Edits to a nanobody against LolB, one candidate at a time

The target is the outer-membrane lipoprotein LolB from Hydrogenothermaceae, in a sequence that may be one domain of it.

Target, numbered sequentially: MVRILLTLIICFSINYSCSVKKQTCETNLDKIFLNEKPKNLKIKGTAYIKSTPVLFLFKQSKLKIFTPFGKKIGEFDKNLITKELSFIKELPITLEEILTAKIYKNNISKISCENGYTVLRKNNINFYIKNSKIKYIKWKNYKIEYSYNFSKVSIIKLYNKDKVLLKIYLK

Starting nanobody, also numbered sequentially: EVKLVESGGGLVQPGGSLRLSCAASGSSSILLSMGWYRQTPGKQRDLVADILIDGGTDYGDSVKGRFTISRDNTKNTVYLQMNSLKPEDTAVYYCYGIGLLLTDYWGQGTQVTVSS

A model of the two together, with the target as the first chain:
Amino acid sequence: MVRILLTLIICFSINYSCSVKKQTCETNLDKIFLNEKPKNLKIKGTAYIKSTPVLFLFKQSKLKIFTPFGKKIGEFDKNLITKELSFIKELPITLEEILTAKIYKNNISKISCENGYTVLRKNNINFYIKNSKIKYIKWKNYKIEYSYNFSKVSIIKLYNKDKVLLKIYLK
Amino acid sequence: EVKLVESGGGLVQPGGSLRLSCAASGSSSILLSMGWYRQTPGKQRDLVADILIDGGTDYGDSVKGRFTISRDNTKNTVYLQMNSLKPEDTAVYYCYGIGLLLTDYWGQGTQVTVSS
């Protein structure tokens, strides 16, 4: 059923009989969606801005930031960001979506298949999906790249034009 | 390594009060967060309350206004004052902490029973 839907979307957009090359793109997207806001979501890790480490705890939709020695230096809900990272507050997705590599099902405008990735477009952001996981996100000149340990996100890298702006190691 | 030891659980009548304590012992370490989760059989552990090293608190919705968390950083001890207890508060209460290496620490749990 889902494979038929992806095929029909591609063929319908061509506006005549189509000989579409079949690609092995994943059609089951259930594992990448958040159905509702998680009540007890707790995410923690170390973030590096260039080479400077900070510790963070994410709870109740807010980040709490500490020095490596435990002094709290900030708390924000996406609004307190350095100039180099200012694009994060302009992204039309939440911090929990970014940190979990899962997204809410709203405002999806297109689903396509590109070079073995299922590409989902939501709020002008492209999400590249393989193996039931979001592998990376592209928006303007920015990229968010995910590495996984089994089923859990372990590393998040944020890029501008191939330059790493931020590295996040999740616990 | 940090060891968390709970105390203060027990049996209490509805409307009563209990005070839980949890002391962190072992090697000297800074805990970014300390708090309490509770679990009833067949369910996940739910947040009851936690408190950050700077004093910031967070409470589960079902306990707001009835429970108060506090922390003594010099003793590495967290306290949970539980007032106006209800049968629904019956659970195993687990002390929880997060160290500087972001390691999770859990206590063994203490039973709180609100008589039914």

Both the structures and the binding outcomes below are computed, each outcome resting on a predicted score for the interface, and none of it has been measured.

1. The first candidate carried D104T, in CDR3 of the nanobody. Predicted affinity fell sharply, so the starting design remained the parent sequence. Asp104 had formed a salt bridge with LolB's Lys44, a strand residue. With threonine there, the model could no longer place the binder with any confidence, so there are no new contacts to compare. A likely reason is the loss of negative charge opposite a lysine: threonine is polar but neutral, and cannot form a salt bridge.

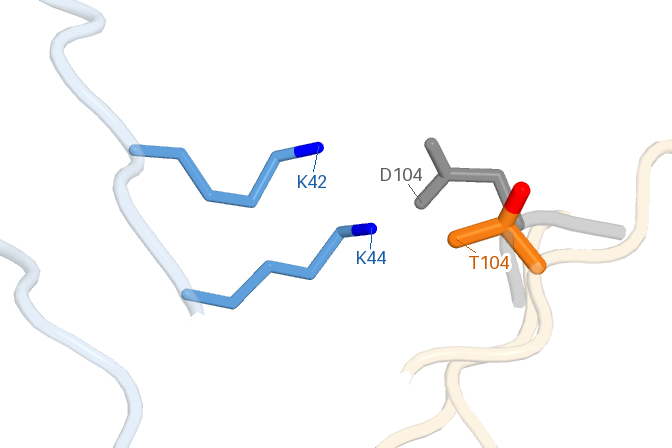
D104T laid onto the parent's pose, with the old side chain in gray, the new one in orange and LolB's Lys42 and Lys44 in blue. Here and below, any dashes link polar atoms that lie close in one sampled model; a bond that most other predictions lack is treated as absent in the text.

2. Next came L101S, also in CDR3. Predicted affinity rose, and the edit was carried forward into a new parent sequence. Residue 101 meets LolB through its backbone, which hydrogen-bonds to Lys171 in a loop of the target. That bond was there with leucine and stayed with serine. Neither side chain made a listed contact of its own, so the contacts do not explain the gain. They do show that the greasy leucine side chain was not needed for this backbone bond.

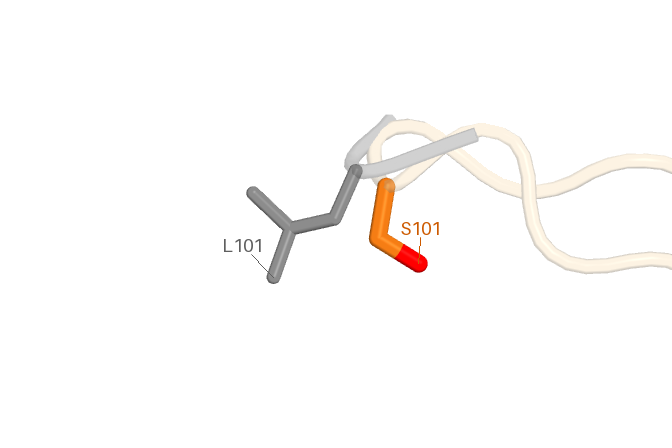
L101S in close-up, where no LolB residue lies close enough to be drawn.

3. G56S placed a small polar side chain in CDR2. Predicted affinity was essentially unchanged, and the parent sequence stayed as it was. Gly56 had no steady contact with LolB, while Ser56 just grazed Lys72, a loop residue. Elsewhere in CDR2, Leu52 lost its packing against that same lysine. One weak contact gained and one lost may roughly cancel, which would fit the flat result.

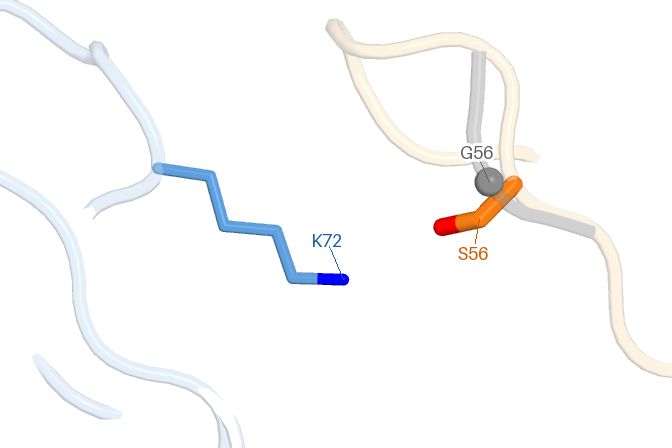
G56S in close-up, with LolB's Lys72 drawn.

4. D104G returned to the CDR3 aspartate, this time removing the side chain altogether. Predicted affinity dropped steeply, and the edit was not kept. In the parent sequence of this round, Asp104 formed salt bridges with both Lys42 and Lys44 of LolB. Glycine has no side chain to replace them, and the model again found no pose it could trust. As with threonine, the missing negative charge is the probable cause.

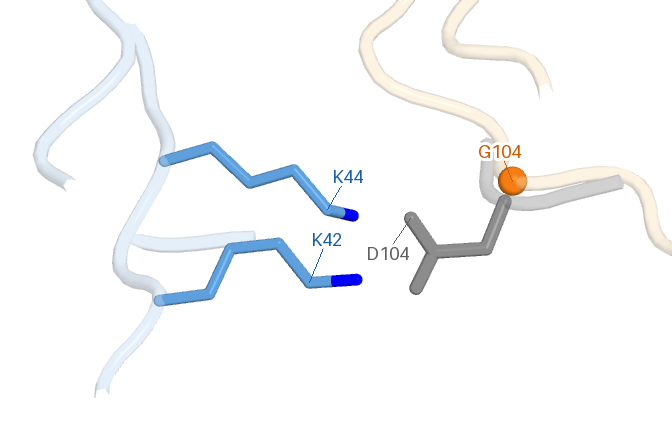
D104G laid onto the parent's pose, with LolB's Lys42 and Lys44 drawn.

5. S33L exchanged a small polar residue in CDR1 for a larger, greasy one. Predicted affinity rose, and Leu33 joined the parent sequence. Ser33 had been hydrogen-bonded to LolB's Lys59, a strand residue. Leu33 gave up that bond and packed against the same lysine instead. Leucine offers more nonpolar surface than serine, and the long carbon chain of a lysine can accept such packing, which may be why the exchange paid off in the prediction.

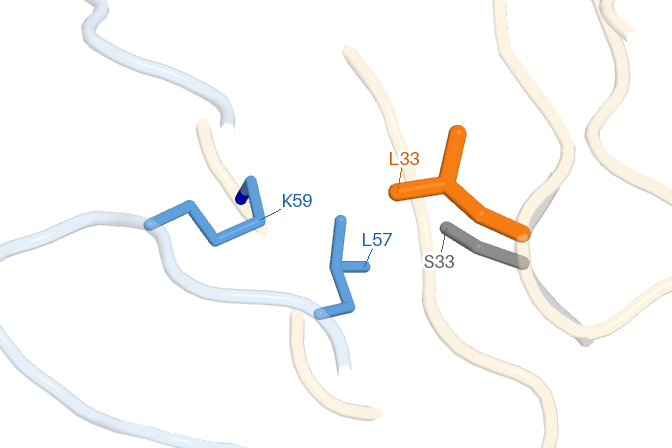
S33L in close-up, with LolB's Leu57 and Lys59 drawn.

6. D54A cut back an acidic side chain in CDR2. Predicted affinity fell sharply, leaving the parent sequence unchanged. Asp54 had both packed against LolB's Lys72 and formed a salt bridge with it. Ala54 packed against Ile73 instead. Two other contacts vanished as well: Leu32 with Gly70, and Leu100 with Phe69. The likeliest root of the loss is that alanine has no charge with which to hold the lysine.

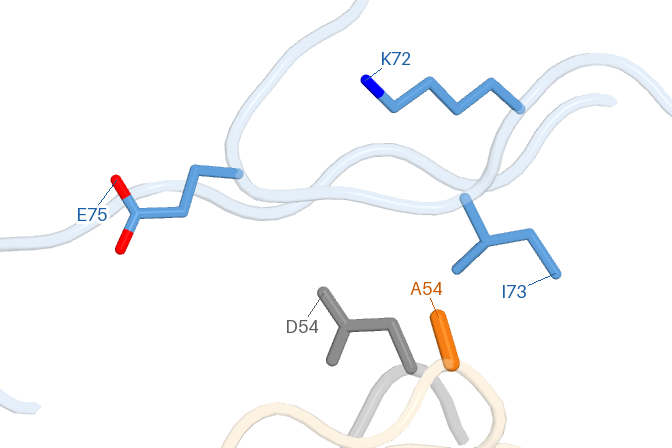
D54A in close-up, with LolB's Lys72, Ile73 and Glu75 drawn.

7. This candidate combined four edits: L32V in CDR1, I53F and D58Q in CDR2, and D104R in CDR3. Predicted affinity fell far below that of the parent sequence, and none of the four was kept. In the parent, Leu32 packed on LolB's Phe66 and Gly70, Ile53 packed on Phe66, Asp58 formed a salt bridge with Lys59, and Asp104 formed one with Lys44. No trustworthy pose came back for the combination. D58Q removes a negative charge and D104R reverses one, both opposite lysines, which probably hurt, but the blame cannot be divided among the four.

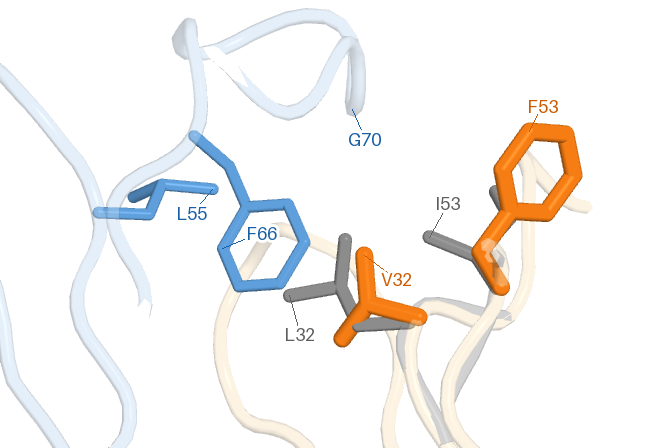
L32V and I53F laid onto the parent's pose, with LolB's Leu55, Phe66 and Gly70 drawn.

8. I98R put a long, positively charged side chain in the middle of CDR3. Predicted affinity fell sharply, and isoleucine stayed in the parent sequence. Ile98 had packed against the side of LolB's Lys44. With arginine, the model lost confidence in where the binder sits. Bringing a positive charge up to a lysine invites repulsion, which is a reasonable explanation here.

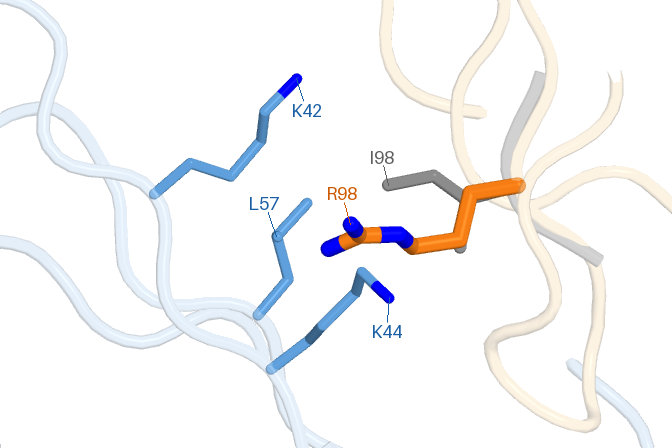
I98R laid onto the parent's pose, with LolB's Lys42, Lys44 and Leu57 drawn.

9. Four edits arrived together again: L32G and L33W in CDR1, D54E in CDR2 and I98V in CDR3. Predicted affinity fell, though less drastically than for the previous candidate, and the parent sequence stood. The nanobody settled into a different pose, so the contacts cannot be matched one for one. Gly32 kept only a bond between its backbone and that of Pro68, in place of leucine's packing on Phe66 and Gly70. Trp33 moved from Lys59 to Lys44, Gly45 and Leu55. Glu54 packed on Lys71 and hydrogen-bonded to the backbone of Lys72, where aspartate had made a salt bridge. Val98 merely brushed Thr46, Leu55 and Pro68. No single edit can be held responsible.

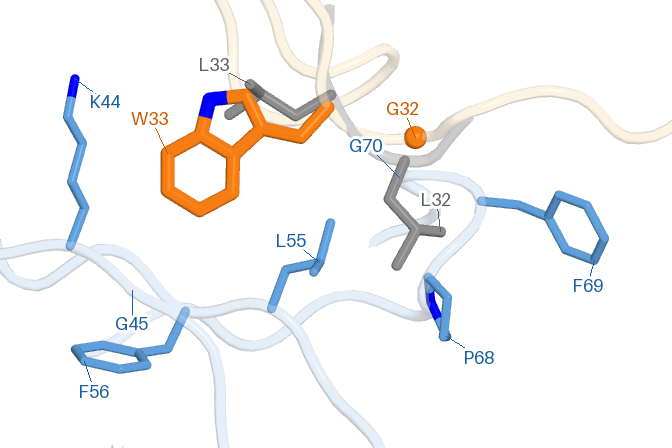
L33W and L32G with the old binder laid onto the new pose, and LolB's Lys44, Gly45, Leu55, Phe56, Pro68, Phe69 and Gly70 drawn.

10. L32F tested a bulkier, aromatic side chain at the CDR1 position that leucine held. Predicted affinity fell steeply, and the edit was dropped. Leu32 had packed on both Phe66 and Gly70 of LolB, whereas Phe32 kept Phe66 but lost Gly70. In CDR3, Leu102 also lost its packing on Lys44. The larger, rigid ring may simply suit this spot less well than leucine.

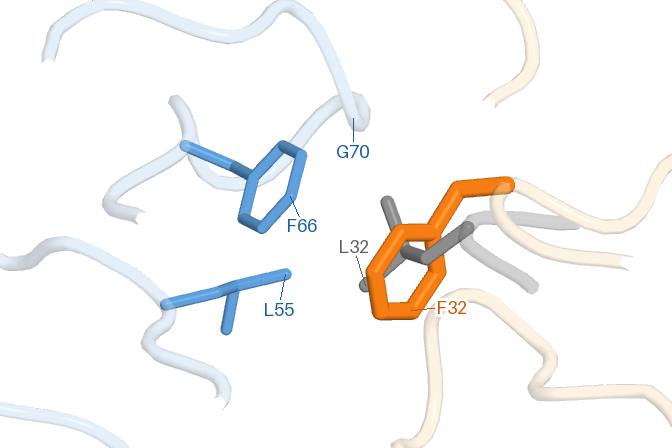
L32F in close-up, with LolB's Leu55, Phe66 and Gly70 drawn.

11. Another set of four followed: L52I and D58P in CDR2, with L100K and D104K in CDR3. Predicted affinity was far lower than for the parent sequence, and all four were set aside. The parent had Leu52 packed on LolB's Lys64, Asp58 in a salt bridge with Lys59, Leu100 packed on Phe69 and Asp104 in a salt bridge with Lys44. The model offered no dependable pose for the combination. Two acids that faced lysines were gone, one of them replaced by a lysine, so lost attraction and new repulsion are plausible causes, though the edits were not separated.

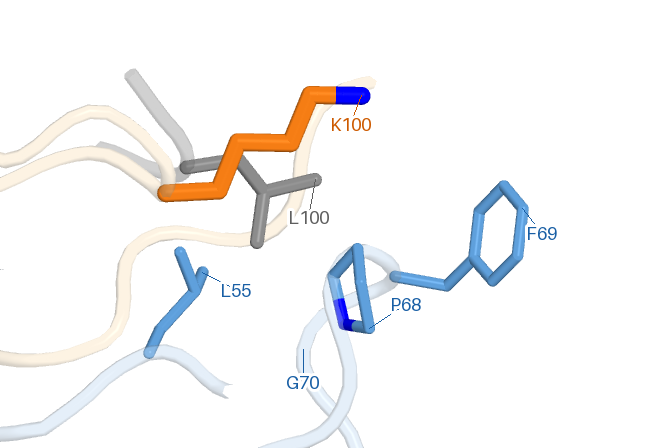
L100K laid onto the parent's pose, with LolB's Leu55, Pro68, Phe69 and Gly70 drawn.

12. This candidate held S29V in CDR1, L52D and G56S in CDR2, and T103S in CDR3. Predicted affinity rose, and all four edits entered the parent sequence. Leu52 had packed on LolB's Lys64; Asp52 packed on Lys64 and Lys72 and formed salt bridges with both, although it also sat near the like-charged Glu75. Ser56 gained a hydrogen bond to Glu75, Ser103 grazed Lys171, and Val29, like Ser29, had no steady contact. Asp54 lost its salt bridge with Lys72. The new acid between two lysines is an attractive explanation, but the four edits were never tested apart on this parent, so the credit stays shared.

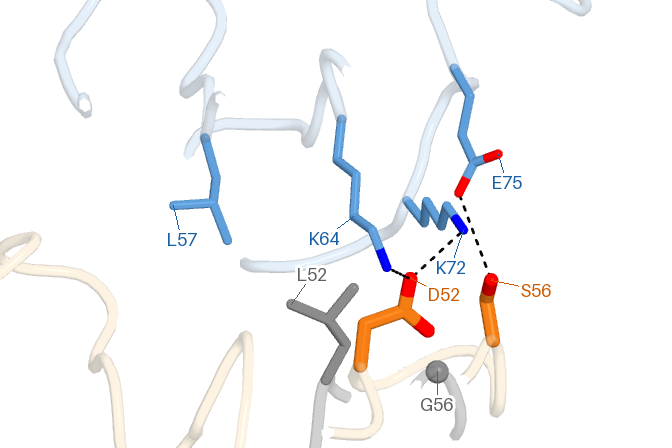
L52D and G56S in close-up, with LolB's Leu57, Lys64, Lys72 and Glu75 drawn.

13. L31F changed a CDR1 residue next to the important Leu32. Predicted affinity stayed about level, and the parent sequence was retained. Neither Leu31 nor Phe31 had a steady contact with LolB. A side chain that does not engage the target has little direct means of altering the interface, which fits the result.

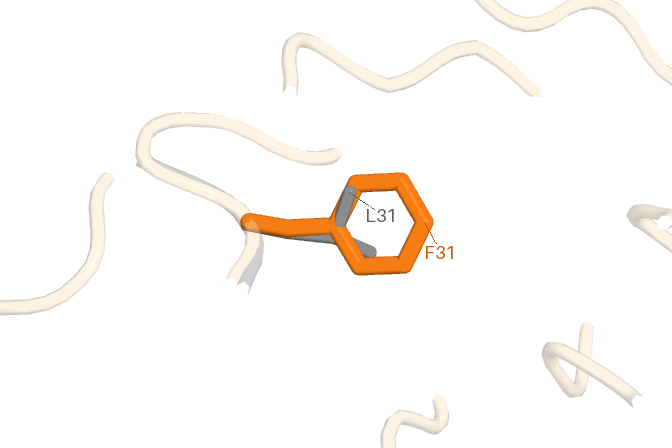
L31F in close-up, where no LolB residue lies close enough to be drawn.

14. L100Y put an aromatic ring with a polar hydroxyl in CDR3. Predicted affinity fell, so leucine was kept. Leu100 had packed on Phe69, in a loop of LolB; Tyr100 lost that and only skimmed Leu55, Pro68 and Gly70. Other contacts appeared: Tyr37 hydrogen-bonded to Lys42, Asp46 to Asn40, and Asp58 packed on Gln60. These evidently did not make up the difference in the prediction. Tyrosine's bulkier, more polar side chain may be a poorer partner for this greasy patch.

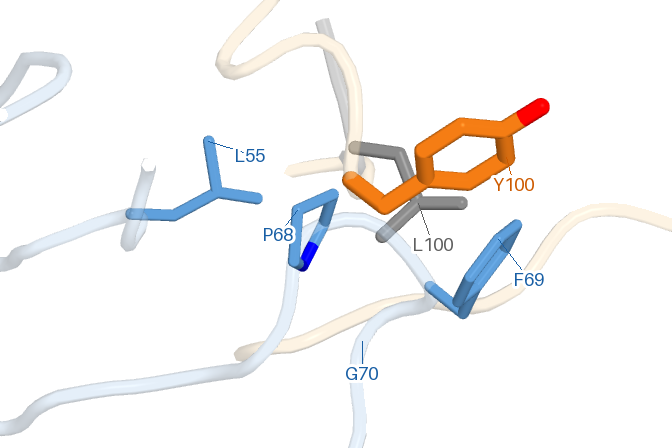
L100Y in close-up, with LolB's Leu55, Pro68, Phe69 and Gly70 drawn.

15. I53L swapped one greasy CDR2 residue for another of the same size but different shape. Predicted affinity fell, and the parent sequence kept its isoleucine. Ile53 had packed on LolB's Phe66, while Leu53 lost that contact and made only a faint one with Gly70. Since the two side chains are equally nonpolar, shape probably matters here.

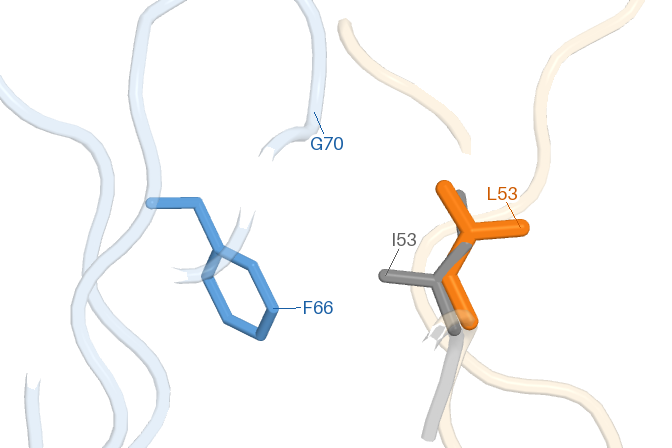
I53L in close-up, with LolB's Phe66 and Gly70 drawn.

16. D50R reversed the charge at a CDR2 position. Predicted affinity dropped sharply, and the edit was rejected. Asp50 had formed a salt bridge with LolB's Lys59. With Arg50 the model no longer settled on a reliable pose. Two positive charges facing each other would repel where the original pair attracted, which is the likely cause.

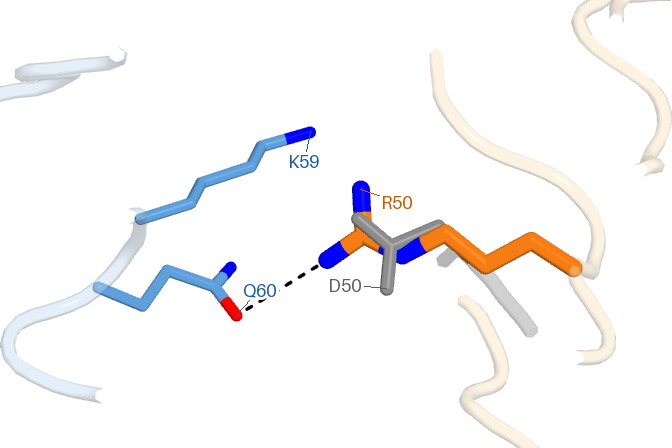
D50R in close-up, with LolB's Lys59 and Gln60 drawn.

17. L100K appeared here on its own, having earlier been one of a group. Predicted affinity was nearly unchanged, and the parent sequence kept leucine. Lys100 packed on LolB's Phe69 just as Leu100 had. Lysine's long carbon chain can cover a greasy surface much as leucine does, which may explain why the swap was tolerated.

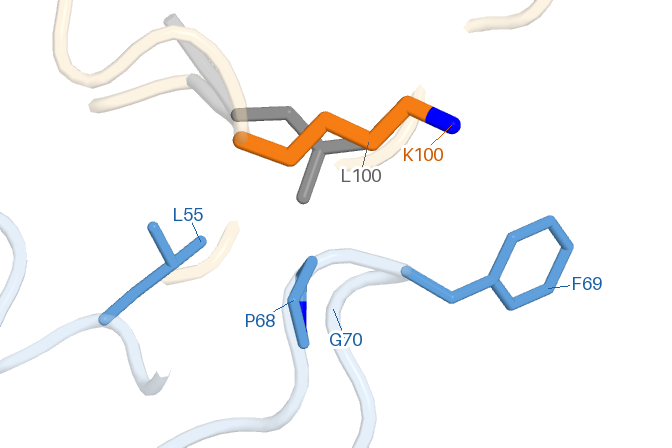
L100K in close-up, with LolB's Leu55, Pro68, Phe69 and Gly70 drawn.

18. D104Q replaced the CDR3 aspartate with a neutral side chain that can still hydrogen-bond. Predicted affinity fell sharply, and aspartate stayed. The salt bridge with LolB's Lys44 gave way to a hydrogen bond with Lys42, and Tyr96 lost its packing on Lys42. Polarity alone seems not to be enough here; the negative charge looks like the feature that counts.

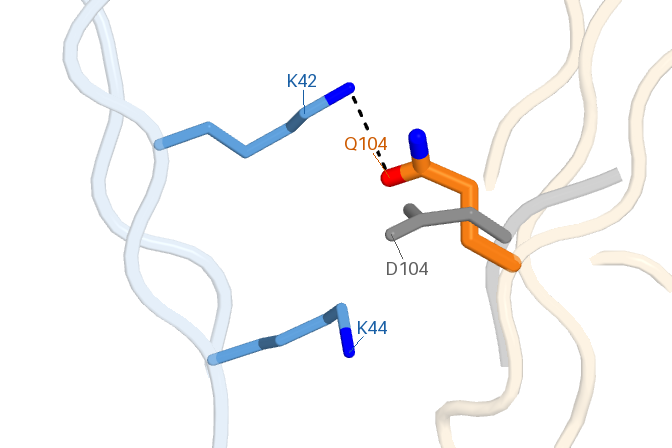
D104Q in close-up, with LolB's Lys42 and Lys44 drawn.

The best design overall was the twelfth candidate, which carries S29V, S33L, L52D, G56S, L101S and T103S relative to the start. Its predicted affinity is far higher than the starting design's, and its modelled interface is a confident one.

Final nanobody: EVKLVESGGGLVQPGGSLRLSCAASGSSVILLLMGWYRQTPGKQRDLVADIDIDGSTDYGDSVKGRFTISRDNTKNTVYLQMNSLKPEDTAVYYCYGIGLSLSDYWGQGTQVTVSS

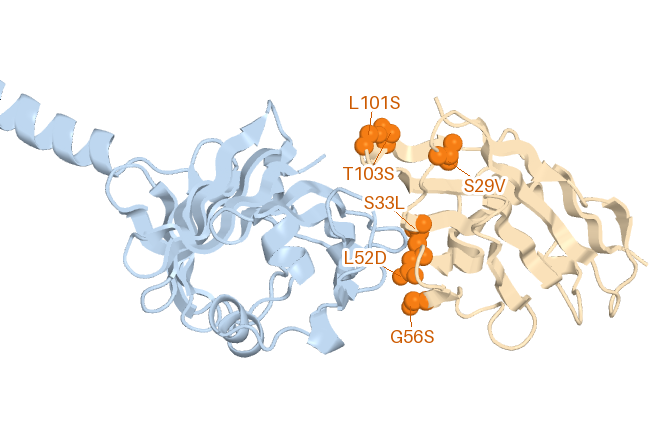
The whole final complex, with LolB in pale blue, the nanobody in pale orange and the side chains that differ from the start as orange spheres.

What the predictions favor against this target is, above all, negative charge facing its lysines. Position 104 gives the clearest case: threonine, glycine and glutamine each cost a great deal alone, so an aspartate opposite Lys44 looks essential. Aspartate is also favored at 50, facing Lys59, where arginine failed, and at 54, beside Lys72, where alanine failed. Aspartate at 58 seems worth keeping, though its replacements were only tried within groups. Aspartate at 52, reaching Lys64 and Lys72, came in with a successful group, so its own share is unproven.

Between these charges, the predictions favor well-fitted greasy side chains. Leucine at 32 suits Phe66 and Gly70 better than phenylalanine does, and isoleucine at 53 suits Phe66 better than leucine. Isoleucine at 98, against Lys44 and Leu57, should not give way to arginine. Leucine at 33 improved on serine. Position 100 needs a side chain that can lie on Phe69: leucine or lysine will do, while tyrosine did worse.

Some positions leave more freedom. Serine is favored over leucine at 101, where the backbone makes the contact, and changes at 31 and, on its own, at 56 mattered little. The things to avoid are positive charge at 50 or 98, loss of the acids at 54 and 104, and the assumption that a bigger or merely similar greasy residue will fit as well as the one already there.